Binder edits against ribosomal protein uL22

The target is uL22, a protein of the large ribosomal subunit of Coxiella burnetii. Its site combines an exposed strand, a neighboring helix and a patch rich in arginine and lysine.

Target sequence: MEVAAKLKYARISAQKARLVADQVRGLGAEQAVNLLRFSNKKAAALMKKVLDSAIANAEHNEGADIDELKVSTVMVDEGPSARRFHARARGRANQILKRTCHITVKVSDSQVEND

Starting minibinder, 94 residues: EEFRIEINLSRIKSIDDLIDAIEEAASEELGEDVFVMIIEVDPDDPRRQVKEGELEVGDTTLPFTLDLDEDRAVARGERDGRPFRLIFRLVRLN

In silico complex, binder last:
Amino acid sequence: MEVAAKLKYARISAQKARLVADQVRGLGAEQAVNLLRFSNKKAAALMKKVLDSAIANAEHNEGADIDELKVSTVMVDEGPSARRFHARARGRANQILKRTCHITVKVSDSQVEND
Amino acid sequence: EEFRIEINLSRIKSIDDLIDAIEEAASEELGEDVFVMIIEVDPDDPRRQVKEGELEVGDTTLPFTLDLDEDRAVARGERDGRPFRLIFRLVRLN
């Protein structure tokens, strides 16, 4: 069984998100949650949101046991960029570049059936 | 405090465009920068018709729900200790 969750439009650079992704890829789900919980990085907080969602879905919809889950995939993609004017500014050339990324986390268990 | 905002779907070609329209309309209404994140669980699973996430306004983060079956999005919670709601109605205008 494999379950995915994806956080879209996260306001963090893909580079920062990938550093955290490398730290949790392949870990047991509970181990990864603990690593992210105690990290001070914004990317870790965002990653934890995605991981928690994947675990909850696996437990709720598939009856998975968190002790059996591993972080099988962590992917980070660059999201859309947008030029944003300040909400109260008009006619100014002052644009803010909104950078986003998308973070995909998949968790799986050792009970994958290969019939 | 409650804000009701209409989003015109006539020029929206993707969810990316819809999120950007929601952010921009809310930013204009509130006079503050607004950003939305979406958490999708099993992105290809048809049993998940409601998209959930968070809406940020200033230093406040609110739960956010986008329901495409009901043509509606809502951010609600508390801001500065008071109830705060943003309600987006998604409409297709001629």
């Amino acid at each position: 069984m494999e379950v995915a969750a994806k956080l879209k439009y996260a306001r963090i650079s893909a580079q920062k998100a990938r550093l955290v992704a490398d730290q949790v890829r392949g870990l047991g789900a509970e181990q990864a949650v603990n690593l992210l919980r105690f990290s001070n990085k914004k990317a870790a907080a965002l990653m934890k949101k995605v991981l928690d969602s994947a675990i909850a879905n696996a437990e709720h919809n598939e009856g998975a046991d968190i002790d059996e889950l591993k972080v099988s995939t962590v992917m980070v993609d660059e999201g859309p960029s947008a030029r944003r004017f300040h909400a109260r500014a008009r006619g100014r050339a002052n644009q803010i570049l909104k950078r986003t990324c998308h973070i995909t986390v998949k968790v799986s268990d050792s009970q994958v059936e290969n019939d | 405090e409650e804000f009701r905002i209409e989003i015109n779907l006539s020029r929206i070609k993707s969810i990316d465009d819809l999120i950007d329209a929601i952010e921009e309309a809310a930013s204009e209404e509130l006079g503050e920068d607004v950003f939305v994140m979406i958490i999708e669980v099993d992105p290809d699973d048809p049993r998940r018709q409601v998209k959930e996430g968070e809406l940020e306004v200033g230093d406040t983060t609110l739960p956010f729900t986008l329901d495409l079956d009901e043509d509606r999005a809502v951010a609600r919670g508390e801001r500065d200790g008071r109830p705060f709601r943003l309600i987006f109605r998604l409409v297709r205008l001629n």

At the start, the binder's second strand pairs with the target backbone at Lys6 and Lys8, while its first helix meets target Tyr9, Pro80, Arg84 and Lys98. All structures and outcomes here come from computation, not experiment. Edits always refer to the binder, and each trial modifies the running best, initially the starting design. Edits carry forward only where stated.

1. Problem: Do p.Ile38Glu, p.Asp42Glu and p.Arg89Glu compromise predicted binding relative to the running best? Solution: Yes, severely. Binder Ile38 normally lies against target Tyr9, Asp42 hydrogen-bonds to target Ala4 and Asn57, and binder Arg89 has no lasting contact. The variant cannot be placed reliably, perhaps because glutamate is a poor partner for the tyrosine ring.

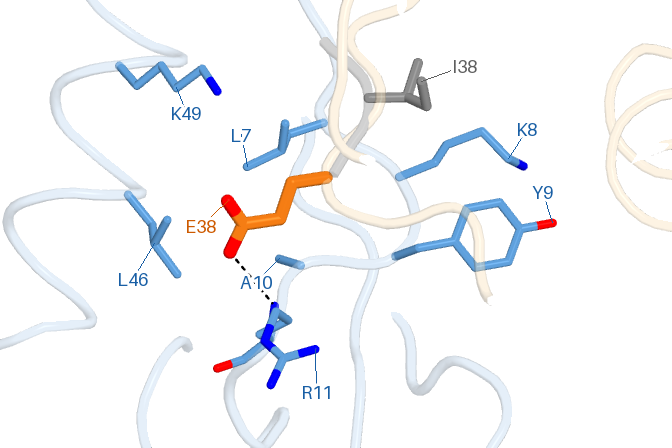
The p.Ile38Glu edit near target Lys8 and Tyr9, with the old side chain gray, the new one orange and target residues blue. In every panel, a dashed line is a polar contact in that particular model; the discussion ignores those that don't recur across predictions.

2. Problem: Could p.Glu1Pro, p.Ile39Leu and p.Arg47Thr cost the binder some of its grip? Solution: No, the predicted grip tightens, and all three carry forward. On the pairing strand, Leu39 keeps isoleucine's contact with target Leu7 and also reaches target Ser53. Binder positions 1 and 47 stay uninvolved, so leucine's different branching plausibly helps, though its effect is not isolated.

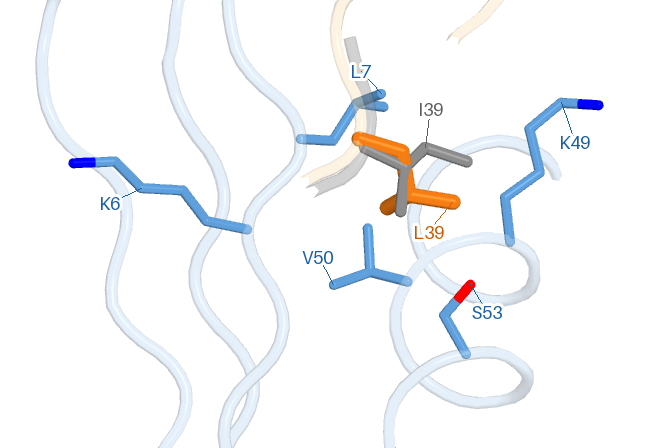
The p.Ile39Leu edit beside target Leu7 and Ser53.

3. Problem: With p.Asp20Val, p.Ile38Met and p.Glu40Lys, would the complex be more or less stable? Solution: Much less stable, as modelled. Binder positions 38 and 40 keep their backbone pairing, but helix position 20 loses its salt bridge to target Arg84. That loss may contribute, as may the new positive charge near target Lys6 and Lys8.

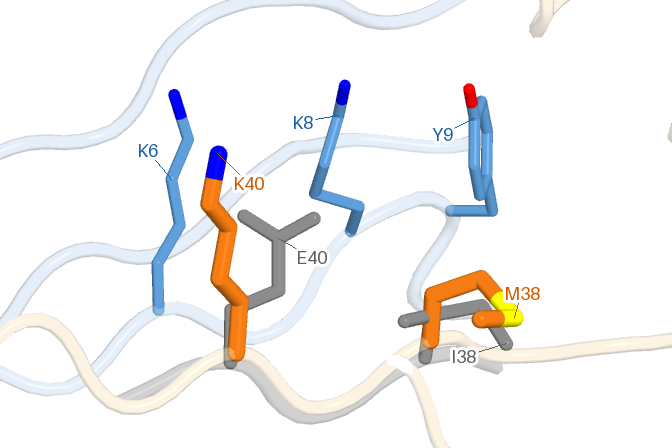
The p.Ile38Met and p.Glu40Lys edits along target Lys6, Lys8 and Tyr9.

4. Problem: Do p.Ser27Tyr, p.Phe35Pro and p.Asp44Ser compromise predicted binding? Solution: Yes, greatly, and no dependable arrangement emerges. Of the replaced residues, only Phe35 consistently meets the target, at Arg11 and Lys98. Proline removes that aromatic surface and may distort the binder's strand.

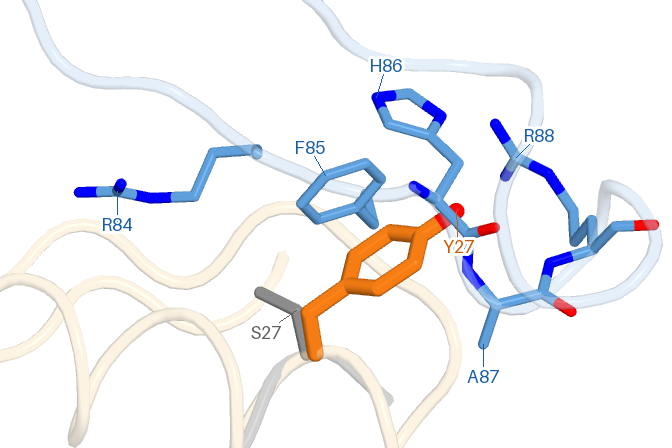
The p.Ser27Tyr edit, overlaid on the earlier pose, near target Arg84 and His86.

5. Problem: Could p.Ile15Met, p.Met37Asn and p.Gln49Arg loosen the binder's grip? Solution: No, the computed grip tightens, and these edits are kept. In the helix, Met15 rests against target Tyr9, which isoleucine only grazed. Binder Asn37 retains target Leu7 but gives up Ala10 and Leu46, while binder position 49 stays uninvolved. Binder Pro43 settles against target Ala4 and Lys6, so the new packing may outweigh the losses.

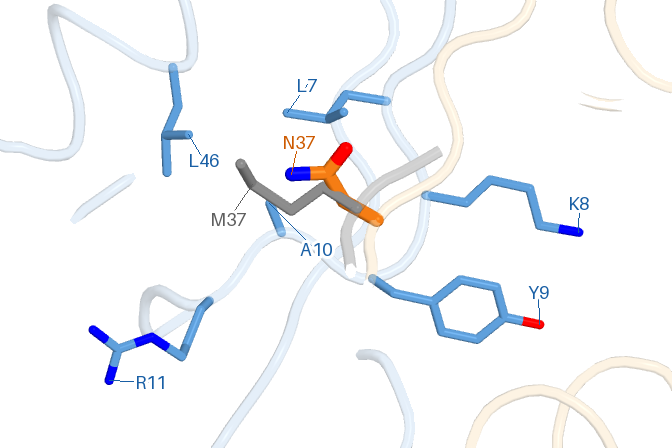
The p.Met37Asn edit near target Leu7, Ala10 and Leu46.

6. Problem: If p.Ile19Trp, p.Val41Tyr and p.Glu54Asp went in, would the complex be more or less stable? Solution: Far less stable by prediction, with its geometry uncertain. Binder Ile19 originally meets target Tyr9, Val41 skims target Ala4 and Asn57, and Glu54 pairs with target Lys49. The bulky new rings may not fit where the smaller side chains sit.

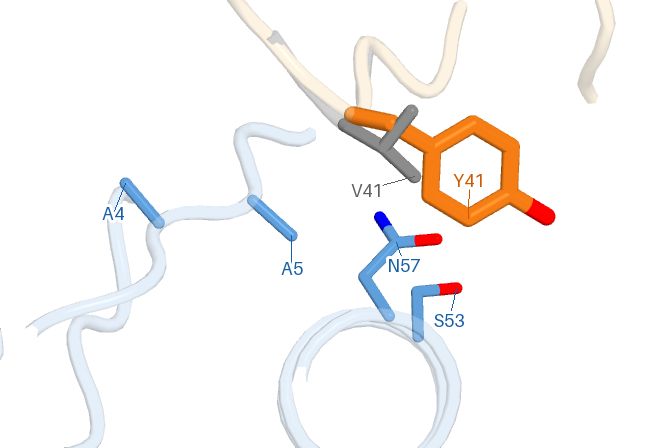
The p.Val41Tyr edit among target Ala4, Ala5, Ser53 and Asn57.

7. Problem: Do p.Asn37Glu, p.Ile38Gly and p.Asp42Glu compromise expected binding? Solution: Yes, badly. Binder position 37 trades target Leu7 for a salt bridge to Arg11, and binder Glu42 gains a hydrogen bond to target Asn57. The strand pairing also slips, with binder Val41 replacing Glu40 opposite target Lys6. Flexible glycine, lacking a side chain to hold target Tyr9, may permit this shift.

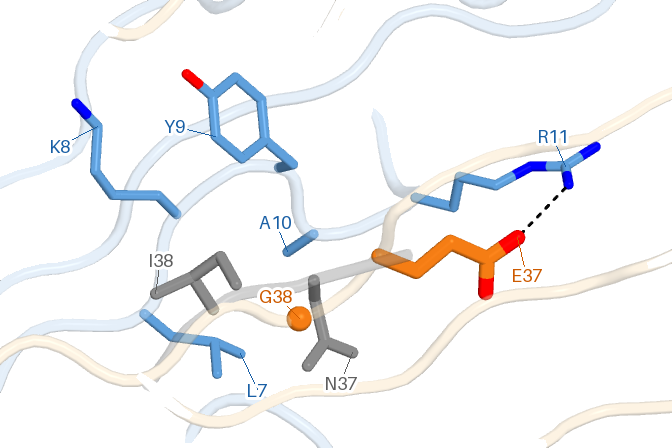
The p.Ile38Gly and p.Asn37Glu edits beside target Tyr9 and Arg11.

8. Problem: Could p.Asp20Met, p.Asn37Phe and p.Ile87Thr cost the binder some grip? Solution: Yes, the modelled grip loosens. Binder Phe37 reaches target Tyr9 as well as Leu7, Met20 brushes target Pro80 where aspartate was by now idle, and binder position 87 stays uninvolved. Packing is lost between binder Met15 and target Tyr9 and between binder Glu54 and target Lys49, suggesting that the new ring may disturb its neighbors.

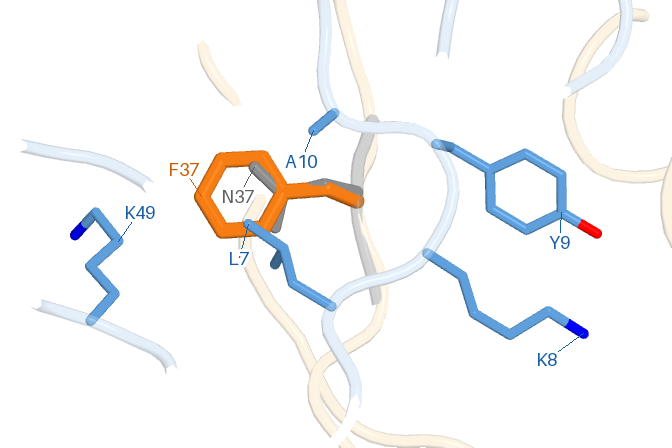
The p.Asn37Phe edit near target Leu7, Tyr9 and Lys49.

9. Problem: With p.Asp20Met, p.Glu23Gln and p.Glu54Asp, would the complex be more or less stable? Solution: More stable by prediction, and all three carry forward. Previously idle helix positions now reach the target: Met20 lies against target Pro80 and Ala82, and Gln23 skims target Arg84. Binder Asp54 keeps the salt bridge to target Lys49, and binder Asp33 gains one to target Arg84. Methionine suits its nonpolar neighbors, but its presence in trial 8 suggests that the accompanying edits matter.

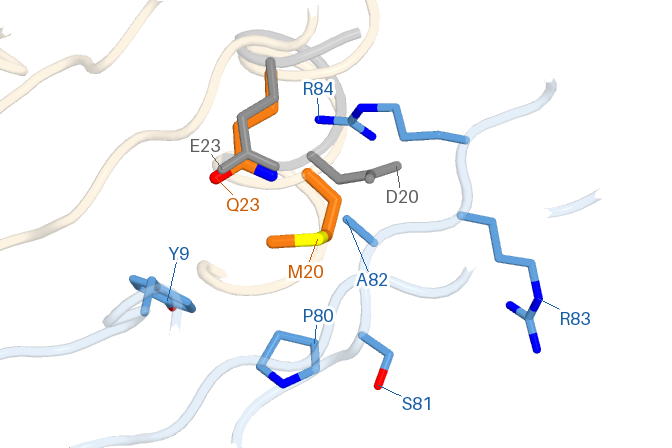
The p.Asp20Met and p.Glu23Gln edits facing target Pro80, Ala82 and Arg84.

10. Problem: Do p.Asn37Asp, p.Val41Leu and p.Thr65Val compromise predicted binding? Solution: No, they roughly match the running best, which stays unchanged. Binder Asp37 adds a salt bridge to target Lys49, Leu41 reaches target Ser53, and binder position 65 remains uninvolved. Binder Asp42 loses its backbone bond to target Ala4, so gains and losses may cancel.

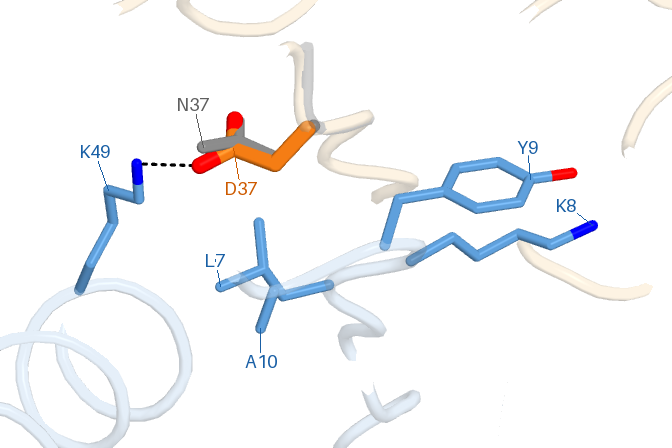
The p.Asn37Asp edit near target Leu7 and Lys49.

11. Problem: Could p.Ile19Glu, p.Phe35Asp and p.Ile38Gly weaken the grip? Solution: Yes, the expected grip loosens sharply, leaving no trustworthy placement. Binder Ile19 and Ile38 had both touched target Tyr9, and Phe35 had lain against target Arg11, Arg84 and Lys98. Even on a basic surface, added acids apparently cannot replace this much nonpolar packing.

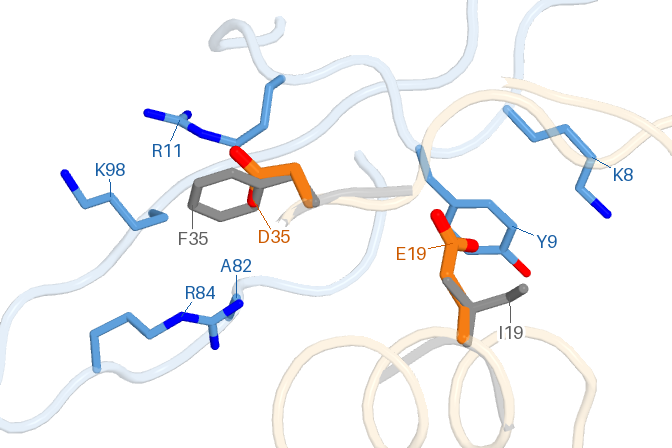
The p.Phe35Asp and p.Ile19Glu edits, overlaid on the earlier pose, near target Tyr9, Arg11 and Lys98.

12. Problem: Would p.Met20His, p.Gln23Glu and p.Ser27Asp make the complex more or less stable? Solution: Less stable, as computed. Binder Glu23 and Asp27 turn glancing contacts with target Arg84 into salt bridges, but binder Asp33 loses its own. Histidine also gives up methionine's fit against target Pro80 and Ala82. The new acids may largely compete for a partner already engaged.

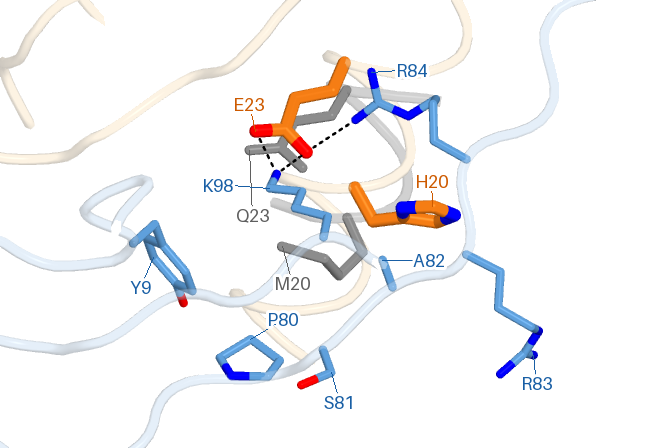
The p.Met20His and p.Gln23Glu edits near target Ala82, Arg84 and Lys98.

13. Problem: Do p.Phe35Arg, p.Glu40Gln and p.Asp44Glu compromise modelled binding? Solution: Yes, they do. Binder Arg35 still reaches target Arg11 and Lys98, but now brings like charges together, a likely penalty. Binder Gln40 preserves the backbone bond to target Lys6, while loop position 44 loses its faint contact with that lysine.

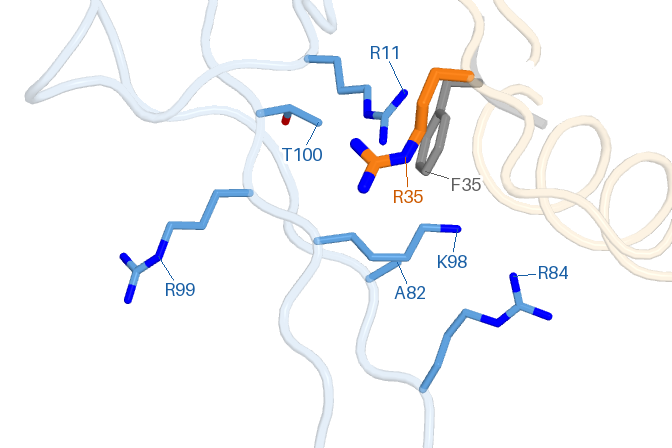
The p.Phe35Arg edit beside target Arg11, Arg84 and Lys98.

14. Problem: Could p.Ile19Ala, p.Met20Arg and p.Asp54Leu cost the binder some grip? Solution: Yes, the predicted grip loosens greatly. Binder Ala19 still meets target Tyr9 but offers less surface, and Arg20 merely grazes target Pro80. Binder Leu54 touches target Lys49 without aspartate's salt bridge. Reduced packing and lost charge pairing probably combine.

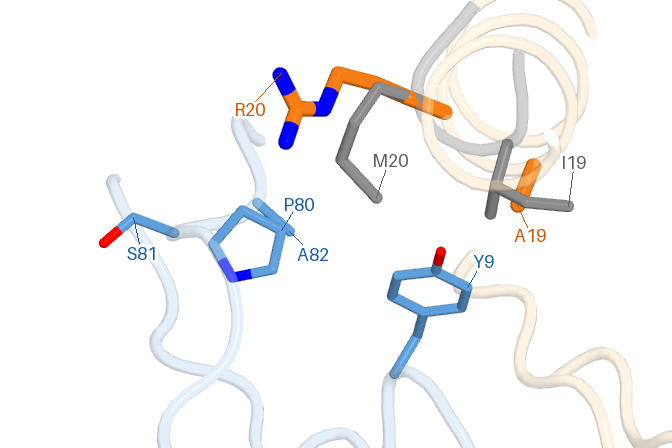
The p.Met20Arg and p.Ile19Ala edits facing target Tyr9, Pro80 and Ala82.

15. Problem: With p.Met15Leu, p.Ile38Glu and p.Leu39Phe, would the complex be more or less stable? Solution: Far less stable in the prediction, which settles on no clear structure. Binder Met15 by now only skims target Tyr9, so the strand edits are likelier causes. Glutamate again replaces Ile38 beside that ring, and phenylalanine may crowd leucine's place among target Leu7, Lys49 and Ser53.

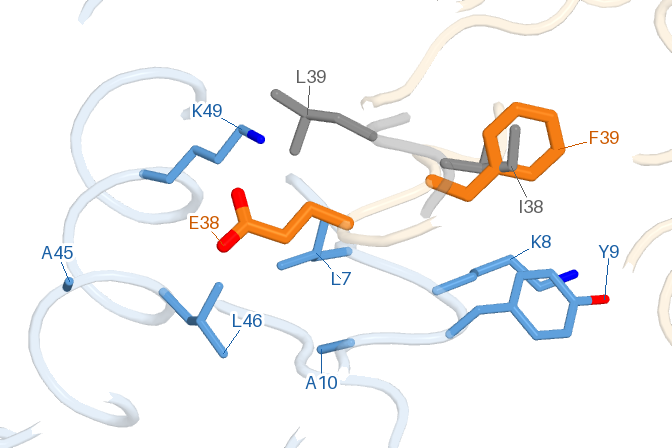
The p.Ile38Glu and p.Leu39Phe edits, overlaid on the earlier pose, near target Leu7, Tyr9 and Lys49.

16. Problem: Do p.Phe35Gln, p.Ile38Ser and p.Leu39Trp compromise computed binding? Solution: Yes, heavily, and the new contacts cannot be established. Polar side chains replace the binder's nonpolar partners for target Arg11 and Tyr9, while tryptophan may be too large beside target Leu7. Any of these changes could unseat the strand.

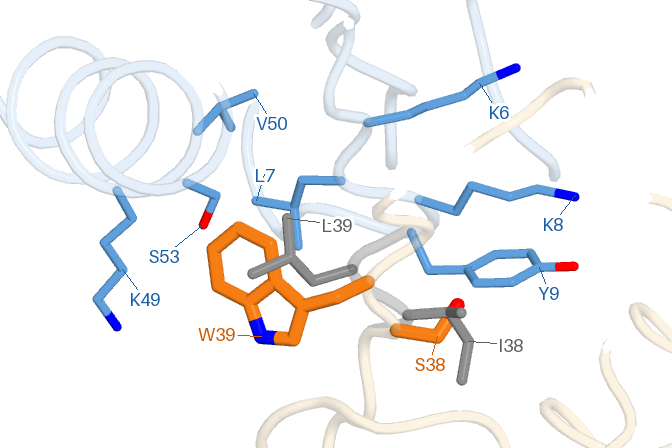
The p.Leu39Trp and p.Ile38Ser edits near target Leu7, Tyr9 and Ser53.

17. Problem: Could p.Phe35Tyr, p.Leu39Lys and p.Glu56Arg loosen the grip? Solution: Yes, the predicted loss is large, with no reliable docking. Lysine replaces binder Leu39 next to target Lys49, and arginine replaces an acid close to target Arg11, so repulsion is plausible. The effect of the added hydroxyl at binder position 35 cannot be separated out.

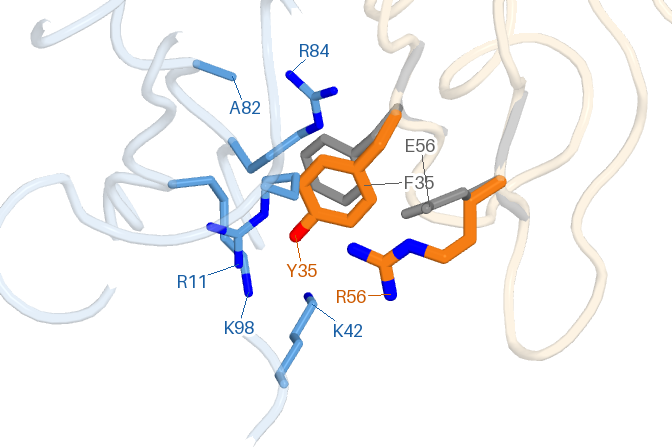
The p.Phe35Tyr and p.Glu56Arg edits, overlaid on the earlier pose, near target Arg11, Lys42 and Lys98.

18. Problem: If p.Asp16Met, p.Ser27Ile and p.Val34Asp went in, would the complex be more or less stable? Solution: Much less stable as modelled, and its arrangement is unresolved. Beforehand, binder Asp16 hydrogen-bonds to target Tyr9, while binder Ser27 brushes target Arg84 and the backbone of binder Val34 bonds to it. Losing aspartate's hydrogen bond or disturbing the loop at position 34 could be responsible.

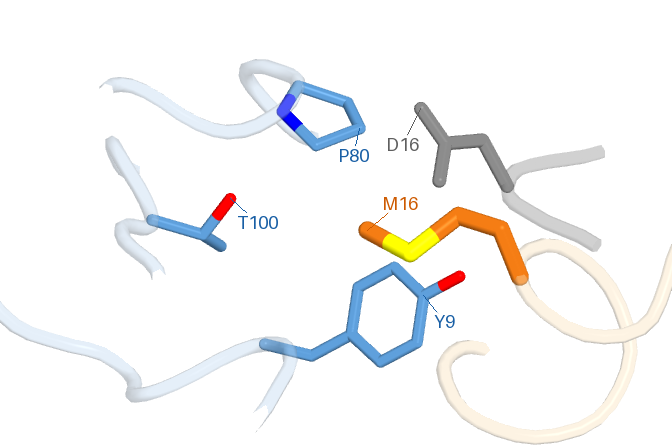
The p.Asp16Met edit beside target Tyr9, Pro80 and Thr100.

19. Problem: Do p.Asp16Leu, p.Leu39Glu and p.Glu56Asp compromise predicted binding? Solution: Yes, severely, with no convincing placement. Leucine cannot reproduce aspartate's hydrogen bond to target Tyr9, and glutamate puts charge where binder Leu39 met target Leu7. Both seem costlier than shortening binder Glu56, which only grazes target Arg11.

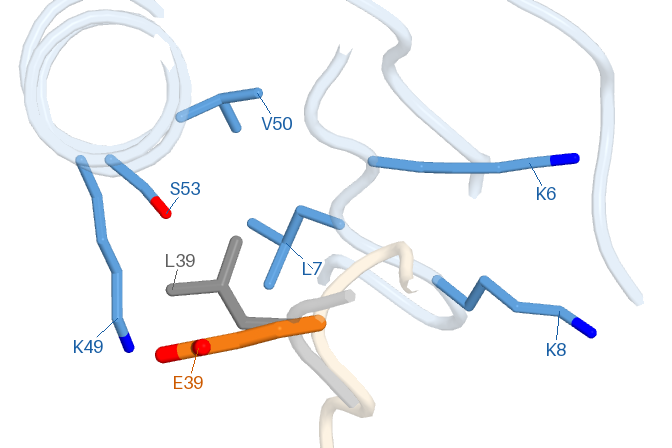
The p.Leu39Glu edit, overlaid on the earlier pose, near target Leu7, Lys49 and Ser53.

The overall best is the design from trial 9, combining the edits of trials 2, 5 and 9. It is predicted to bind far better than the start, with a confidently modelled interface.

Final sequence: PEFRIEINLSRIKSMDDLIMAIQEAASEELGEDVFVNILEVDPDDPTRRVKEGDLEVGDTTLPFTLDLDEDRAVARGERDGRPFRLIFRLVRLN

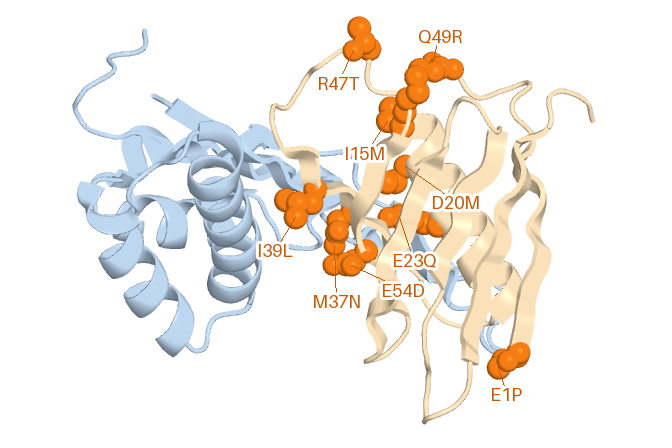
The final complex, with the target pale blue, the binder pale orange and side chains that differ from the start as orange spheres.

Because the edits come in groups, preferences at single positions are inferences. The predictions favor a binder whose backbone at positions 38, 40 and 42 pairs with target Lys8, Lys6 and Ala4. They favor medium-sized nonpolar side chains around that pairing: Ile19 and Ile38 against target Tyr9, Leu39 against target Leu7, Lys49 and Ser53, and Met20 against target Pro80 and Ala82. Binder Phe35 supplies an uncharged ring for target Arg11, Arg84 and Lys98, while binder position 37 accommodates a small polar residue.

Acids are favored where they have specific partners: binder Asp16 with target Tyr9, Asp33 with target Arg84, and Asp54 with target Lys49. The predictions disfavor designs with proline or glycine within the pairing strand, large rings at binder positions 19, 39 or 41, positive charge facing the basic surface, or extra salt bridges gained at the expense of nonpolar packing.